# Side-chain substitutions in a nanobody against a putative acyl-CoA N-acyltransferase

The target was a putative bacterial acyl-CoA N-acyltransferase.

Target sequence: MEEQLETSPVAYSLIENKSDTAIGHIHFHPTFNDYTYEIGWVIHPDSQKKGYAFEAAKALMEHGFAKMNIQRIVATCQPENTASYQLMEKLGMRREGHFKQCIQRSNGEWCDEYFYAILKTEM

Starting nanobody, numbered sequentially along the chain: QVQLQESGGGLVQPGGSLRLSCAASGDTDSIVLSGWYRQSPGKQRELVATITYLGRTDHVYSVKGRFTISRENAKNAWYLQMNSLKPEDTGVYYCHAFTFLLELSWGQGTQVTVSS

This is the structural model for those sequences.
């Protein structure tokens, strides 16, 4: 399973690219194709660290659009994760979907996902 | 990897000025966010200011209007101009860089002491 995923853009979503504790956890990697990147984070409740996460995410998005030939950036979160989708909206991302029962938890429960995106021309 | 070296710290009287410099070497083209943190005695390290490769800046409220971050991309360097210094600005100042490889790098720190 994981080896097949590593040969496709979707496989990069399983690779954890962690940053230092100064910003919590952030990831930024190709998905779907070479011109679309997924961004994601664990939002630290400390407002100082939360502010750095916004600045780091915004800087990655700006750099990706300006320098890395990125056309589109996407992000997902569960609908109950208010802090996460509010950050996506603050970054200028638009909700493109609400995927129902798309993820099964280890306990067997099915969960929804919000799907957000932003295009190079929208930045 | 990115390596960082601070300079420009020192002792200054209240109301004085200092200019900190951070010189970057190594994989400097990967840097997307640069900045400064400080650590006051007995406190946690705190963010002071950030600047992106493209020049967008942000400063924490306590230093707005007094400190200015700037960047010189050709020299792989960024600066913190600190004006109207107060005793509470005393601390060790660290430059940092965040890369599109999701790596953080820190300098060794430079001491800033504001006292009469």
């Amino acid at each position: 399973m994981e080896e097949q995923l590593e040969t496709s853009p979707v496989a990069y979503s399983l690779i954890e690219n962690k940053s230092d504790t100064a910003i919590g956890h952030i990831h930024f990697h190709p998905t779907f194709n070479d011109y679309t990147y997924e961004i994601g984070w664990v939002i630290h409740p400390d407002s100082q660290k939360k502010g750095y996460a916004f600045e780091a995410a915004k800087a990655l998005m700006e750099h990706g659009f300006a320098k890395m030939n990125i056309q589109r950036i996407v992000a997902t979160c569960q609908p109950e994760n208010t802090a996460s989708y509010q950050l996506m909206e603050k970054l200028g991302m638009r909700r493109e979907g609400h995927f129902k029962q798309c993820i099964q938890r280890s306990n067997g429960e099915w969960c929804d996902e919000y799907f957000y995106a932003i295009l190079k021309t929208e930045m | 990897q990115v390596q960082l070296q601070e300079s420009g710290g020192g002792l200054v009287q209240p109301g004085g000025s200092l200019r900190l410099s951070c010189a970057a070497s190594g994989d400097t083209d990967s840097i997307v966010l640069s900045g400064w943190y400080r650590q006051s005695p007995g406190k946690q390290r705190e963010l002071v200011a950030t600047i992106t490769y493209l020049g967008r800046t942000d400063h924490v409220y306590s230093v707005k209007g007094r400190f200015t971050i700037s960047r010189e991309n050709a020299k792989n360097a960024w600066y913190l101009q600190m004006n109207s210094l107060k005793p509470e600005d005393t601390g060790v100042y660290y430059c940092h860089a965040f890369t599109f490889l999701l790596e953080l790098s820190w300098g060794q720190g430079t001491q800033v002491t504001v006292s009469s």

All structures and binding outcomes described here were computational estimates, and none was measured.

## CDR3 and CDR1 near target L60

The first candidate carried T99→K in CDR3, where the threonine only grazed target L60. It was predicted to fall far short of the template, the best design so far and at this point the starting nanobody. No reliable binding pose emerged. So slight an original contact did little to explain the loss.

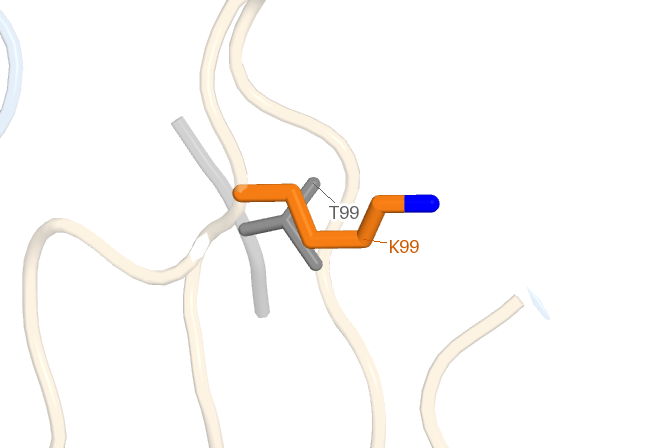
T99→K with no target residue near enough to draw, in the close-up colours of gray for the old side chain, orange for the new and blue for the target. Throughout, dashed lines are the polar contacts of just the one model drawn; the discussion ignores those that don't recur across predictions.

Binder L102, also in CDR3, rested against target N17, H27 and L60. Swapping in L102→P was expected to leave a much weaker binder, and the complex could not be modelled with confidence. Proline restricts the backbone and lacks an amide hydrogen, so it may have distorted the loop.

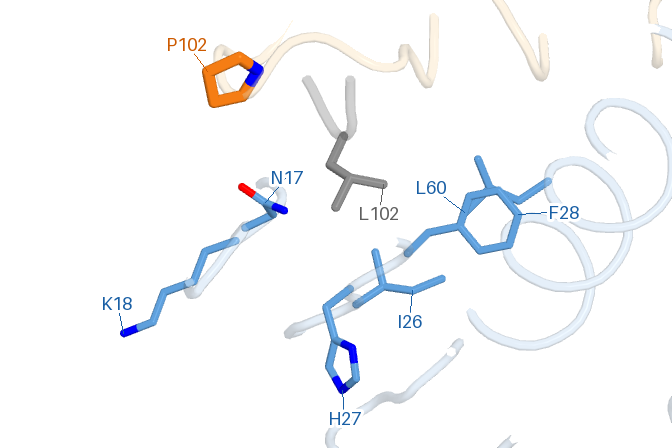
L102→P overlaid on the earlier pose, with target N17, I26, H27, F28 and L60.

In CDR1, V32→Y replaced a valine that lay against target A59 and H63. The substitution pushed predicted binding sharply downward and gave no dependable pose. A phenol ring was probably too large for a position so close to the target helix.

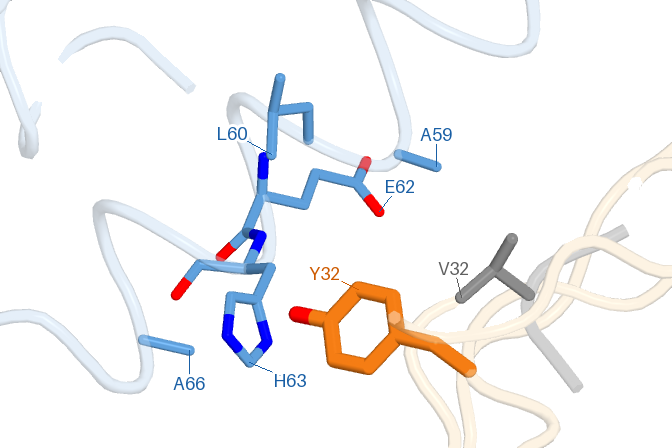
V32→Y beside target A59, L60, E62 and H63.

The candidate with L102→N revisited the leucine that touched target N17, H27 and L60. It was computed to underperform the template badly, and its placement was uncertain. Asparagine is close to leucine in size but polar, which suggested that the site needed a nonpolar group.

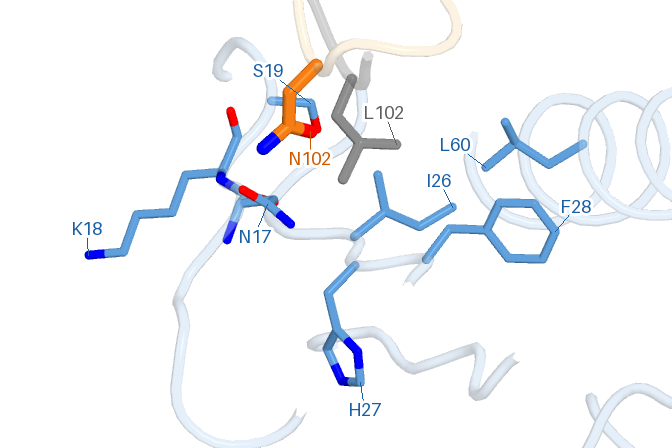
L102→N overlaid on the earlier pose, with target N17, I26, H27, F28 and L60.

T52→S and L102→V came together. Binder T52, in CDR2, brushed target A59 and E62, while L102 met N17, H27 and L60. Swapping in both gave a stronger predicted binder, which became the template. Binder S52 kept only a glancing contact with target E62, V102 settled against the target strand residues I26 and F28, and the backbone of binder L47 gained a hydrogen bond to target Q48. Valine plausibly preserved the nonpolar character that asparagine had removed, without proline's constraint, but neither substitution could be credited separately.

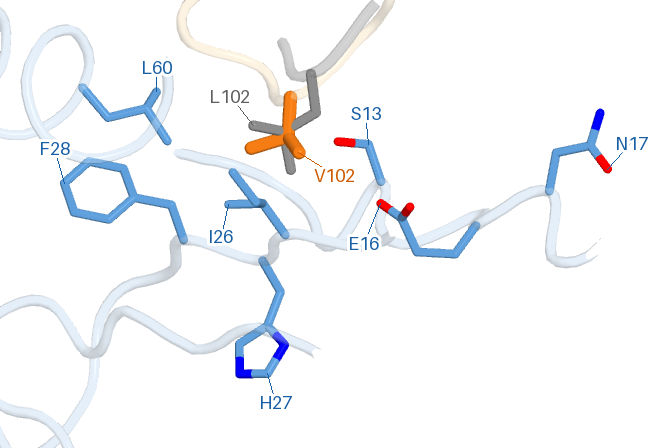
L102→V among target N17, I26, H27, F28 and L60.

## The helix surface around target Y52, E55 and A56

Binder T50, in CDR2, lay against the ring of target Y52. T50→R drove modelled binding far downward, leaving no trustworthy pose. Binder L47, L33 and H96 gathered around the same tyrosine, so there was probably little room for a long, charged side chain.

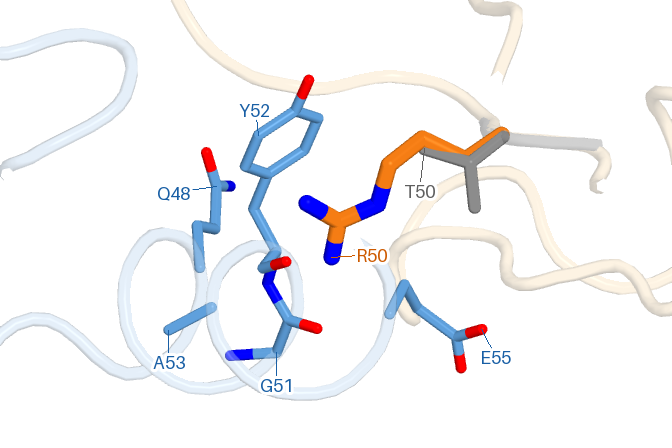
T50→R overlaid on the earlier pose, with target Q48, G51, Y52 and E55.

L33→F altered a CDR1 leucine nestled among target Y52, E55, A56 and A59. This candidate was predicted to bind far less well than the template, and no convincing complex formed. Phenylalanine is also hydrophobic, so the likely problem was the fit of its broad, rigid ring.

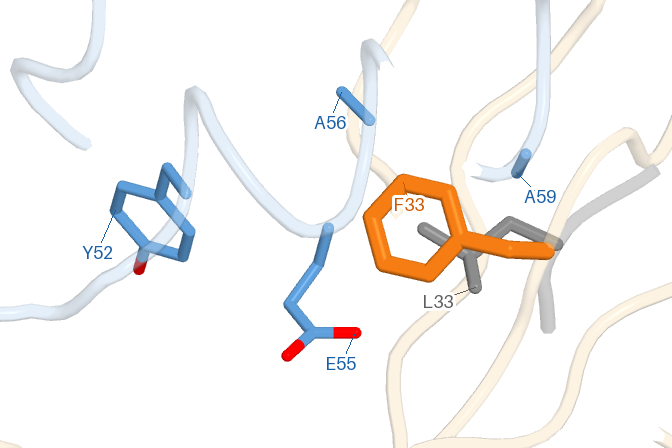
L33→F with target Y52, E55, A56 and A59.

Binder D58, in CDR2, touched target E55, placing two negative charges close together. Swapping in D58→Y was expected to yield a stronger binder, and the substitution was carried forward. The tyrosine still lay against target E55. Binder Y37 gained contact with target I23, although the hydrogen bond between binder L47 and target Q48 disappeared. The likely benefit was relief of charge repulsion, with a neutral ring maintaining the contact.

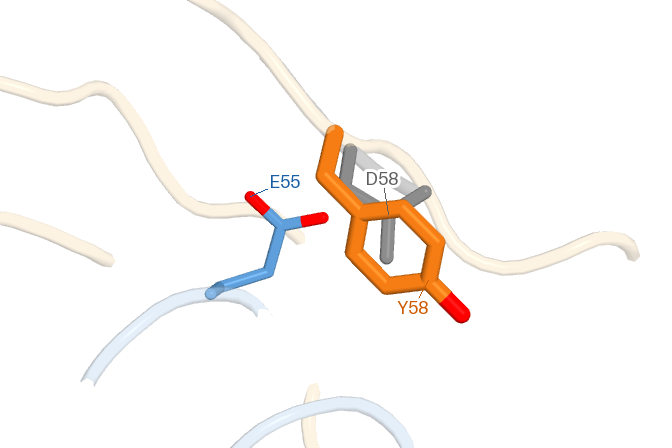
D58→Y next to target E55.

The next candidate combined R56→S with F98→L. Binder R56, in CDR2, formed salt bridges with target E55 and E62 and leaned on K58, while F98, in CDR3, covered target A56 and L60. Together the substitutions left predicted binding about where it was, and the template stayed unchanged. The serine lost both salt bridges and only skimmed target K58. The leucine retained the phenylalanine's partners, and binder V32 and V102 both gained contact with target L60. This extra nonpolar packing may have offset the lost charge pairs.

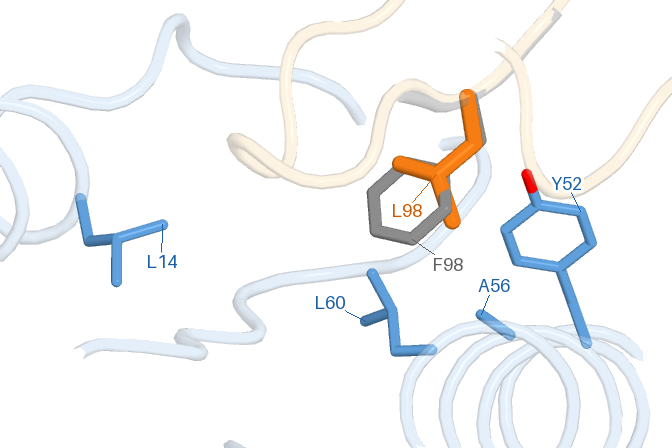
F98→L with target L14, Y52, A56 and L60.

F98→R changed the same phenylalanine over target A56 and L60. The candidate was computed to trail the template by a wide margin and had no reliable pose. Unlike leucine, arginine would have brought a charge onto a nonpolar patch, where shedding its bound water was probably costly.

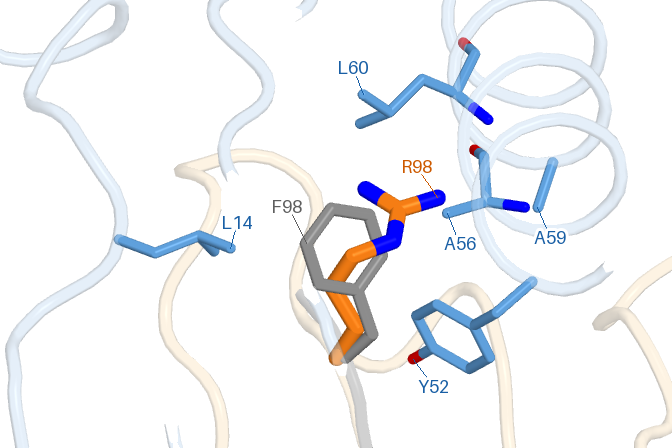
F98→R overlaid on the earlier pose, with target Y52, A56, A59 and L60.

## The interface rim and target H63

Binder L101, in CDR3, had no consistent contact with the target. Swapping in L101→R produced a stronger predicted binder, which became the new template. The arginine itself only brushed target L14. Elsewhere, binder Y37 gained contact with target A22, Y58 with G51 and V102 with L60, while binder L33 lost contact with target A59. Arginine may have suited an exposed position better and let the loop settle differently, but its own contacts did not explain the gain.

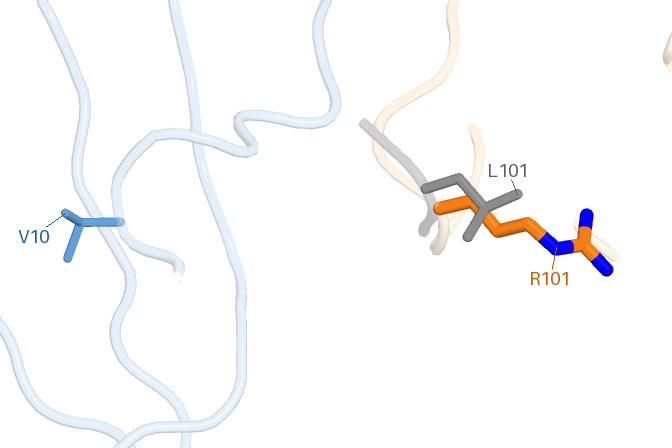
L101→R near target V10.

S30→G and V32→I were paired in CDR1, where S30 made no lasting target contact and V32 met target A59 and H63. The pair moved modelled binding essentially nowhere and was not retained. The glycine also stayed clear of the target. The isoleucine kept both contacts and reached target L60, but binder H96 lost its hydrogen bond to target Y52. One extra carbon thus seemed tolerable here, without a net benefit.

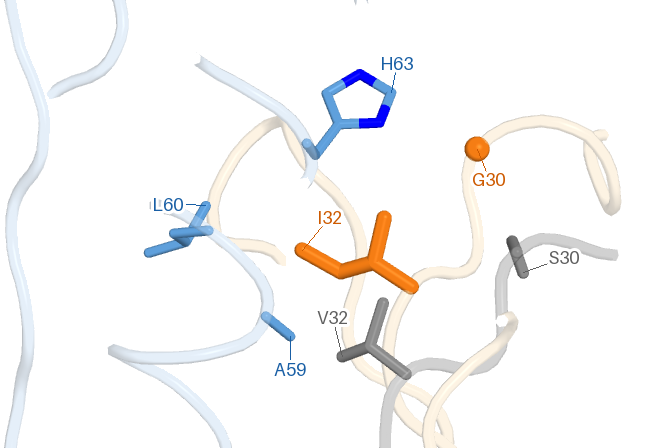
V32→I and S30→G, with target A59, L60 and H63.

T50→P and F100→Y replaced the threonine against target Y52 and a CDR3 phenylalanine against target H63 and M68. This candidate was predicted to underperform the template. The new tyrosine kept both partners, whereas the proline made no steady contact. Binder Y58 gained a hydrogen bond to the backbone of target Y52, but binder Y37, L54 and V102 lost their contacts with target A22, E62 and L60, respectively. The lost packing pointed toward proline, although the pairing left the cause open.

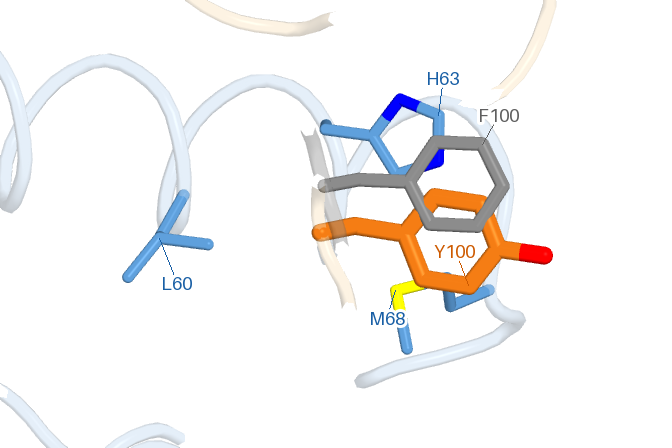
F100→Y with target L60, H63 and M68.

V32→T and F98→I changed the valine on target A59 and H63 and the phenylalanine on target A56 and L60. Swapping in both was expected to leave a far weaker binder, with no credible pose. Threonine put a hydroxyl into a nonpolar contact, and isoleucine, which branches nearer the backbone than leucine, may have fitted poorly. Either could have been responsible.

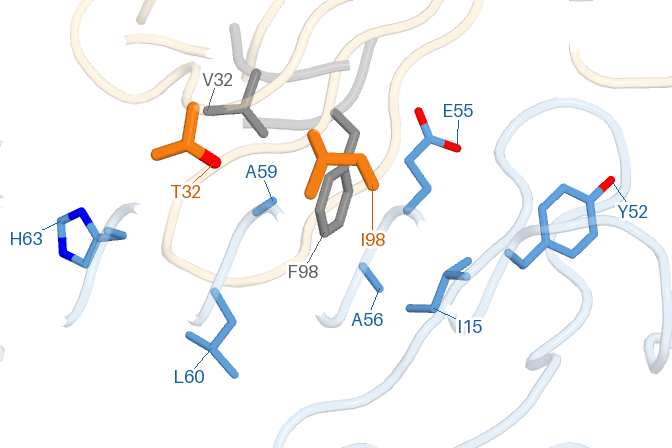
F98→I and V32→T, with target Y52, A56, A59, L60 and H63.

## Charged and nonpolar sites along the target helix

R56→G removed the side chain that paired with target E55 and E62 and rested on K58. It sent predicted binding steeply downward. The glycine held no steady contact, and binder Y37 lost its contact with target A22. Losing the salt bridges probably mattered, but the earlier candidate with serine here had held level without them. Its accompanying F98→L may have compensated, or glycine may also have loosened CDR2.

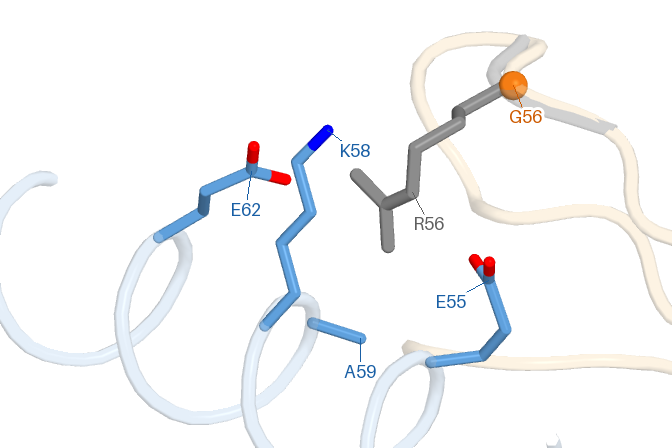
R56→G with target E55, K58, A59 and E62.

Another candidate joined V32→T with F100→K, altering the valine against target A59 and H63 and the phenylalanine against target H63 and M68. It was computed to bind far more weakly than the template and could not be placed confidently. Both substitutions made the surface facing target H63 more polar. V32→T had now appeared in two large predicted losses, which cast suspicion on it, though it was never tested alone.

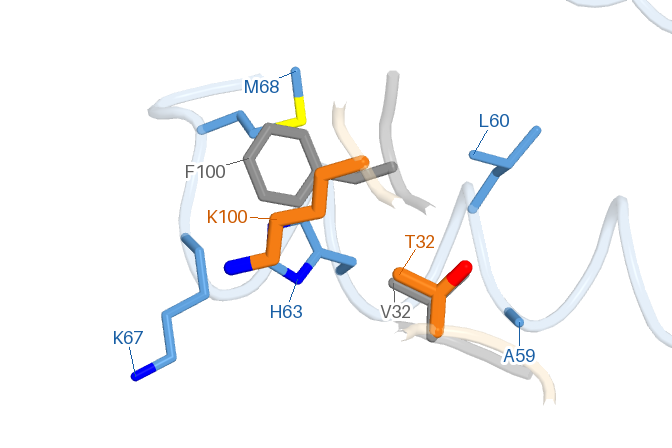
F100→K and V32→T overlaid on the earlier pose, with target A59, L60, H63, K67 and M68.

T50→D returned to the threonine against target Y52. Swapping in aspartate gave a much weaker predicted binder and no reliable pose. Its carboxylate may have been partly buried and repelled by nearby target E55. Since arginine had also fared badly, the site appeared to prefer a small, uncharged residue.

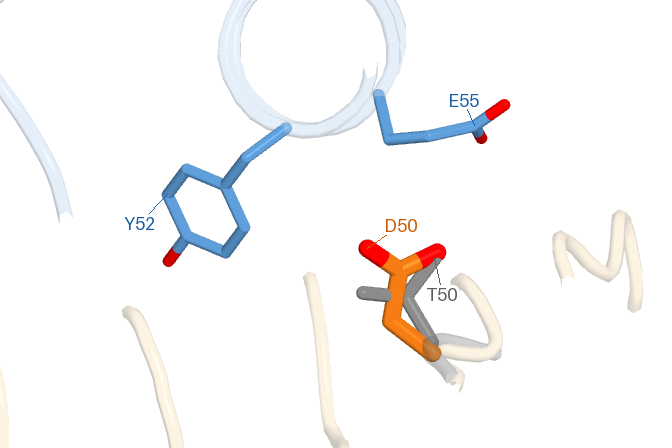
T50→D beside target Y52 and E55.

In the template, binder L33 touched target Y52, E55 and A56. L33→M pushed modelled binding downward, though less than phenylalanine had. Methionine kept all three partners, so the contacts alone did not account for the decline. Leucine's compact, branched shape may have filled the space better than either a flexible chain or a ring.

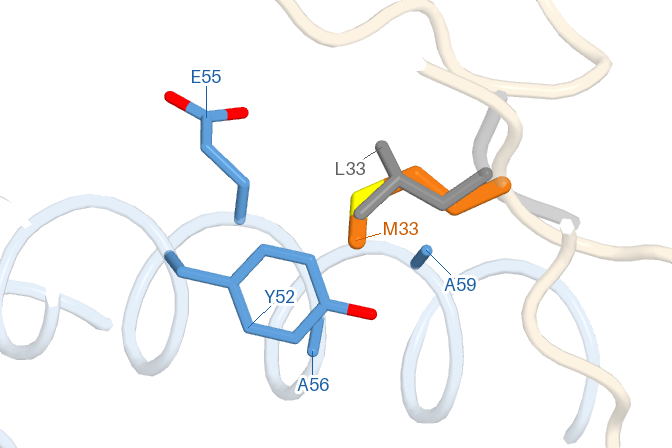
L33→M with target Y52, E55, A56 and A59.

V32→I and R56→S together changed the valine on target A59 and H63 and the arginine that bridged target E55 and E62 and lay on K58. The candidate was predicted to underperform the template. The isoleucine again added contact with target L60, but the serine merely grazed K58, and binder L54 lost contact with target E62. Each substitution had earlier appeared in a pair that held level. Here the added packing apparently did not make up for the missing salt bridges.

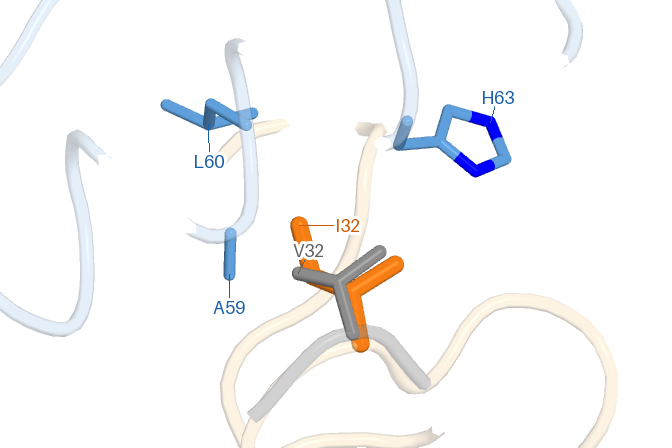
V32→I with target A59, L60 and H63.

## The resulting complex

The best design carried T52→S, D58→Y, L101→R and L102→V. It was predicted to bind far better than the starting nanobody, although its modelled interface was only moderately confident.

Final sequence: QVQLQESGGGLVQPGGSLRLSCAASGDTDSIVLSGWYRQSPGKQRELVATISYLGRTYHVYSVKGRFTISRENAKNAWYLQMNSLKPEDTGVYYCHAFTFRVELSWGQGTQVTVSS

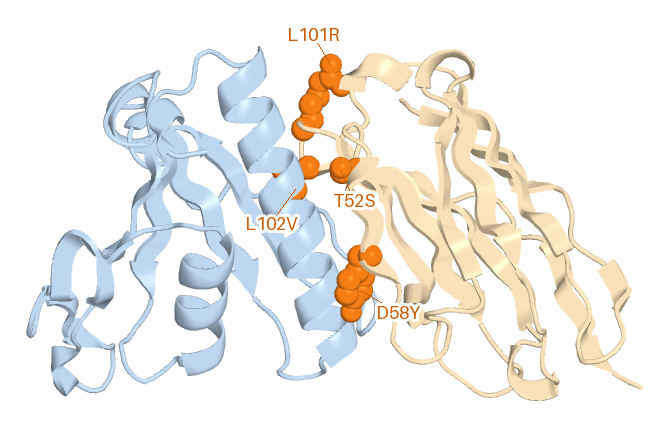
The whole final complex, with the target pale blue, the binder pale orange and the side chains that differ from the start as orange spheres.

## What the target wanted from a binder

The predictions favored closely fitted nonpolar side chains along the target helix. Leucine suited binder position 33, against target Y52, E55 and A56, better than phenylalanine or methionine. Position 32, against target A59 and H63, favored valine and seemed to tolerate isoleucine. Position 98, over target A56 and L60, accepted phenylalanine or, in one paired substitution, leucine. Binder F100 covered target H63 and M68, and V102 ended up against target I15 and L60.

Target Y52 was a hub, contacted by binder L33, Y37, L47, T50 and H96, the last through a hydrogen bond. Position 50 did best with its small, neutral threonine. Beside it, binder Y37, L104 and W106 held the target loop at A22 and I23, though these positions were never varied.

Near the acidic target residues E55 and E62, the predictions favored keeping arginine at binder position 56 and having tyrosine rather than aspartate at position 58. Arginine was also preferred to leucine at the peripheral position 101.

The predictions disfavored aromatic bulk at binder positions 32 and 33, either charge at 50, glycine at 56, arginine at 98, lysine at 99, and proline or asparagine at 102. Threonine at 32, proline at 50, isoleucine at 98, and lysine or tyrosine at 100 appeared only in pairs predicted to weaken binding, so the case against each was less certain.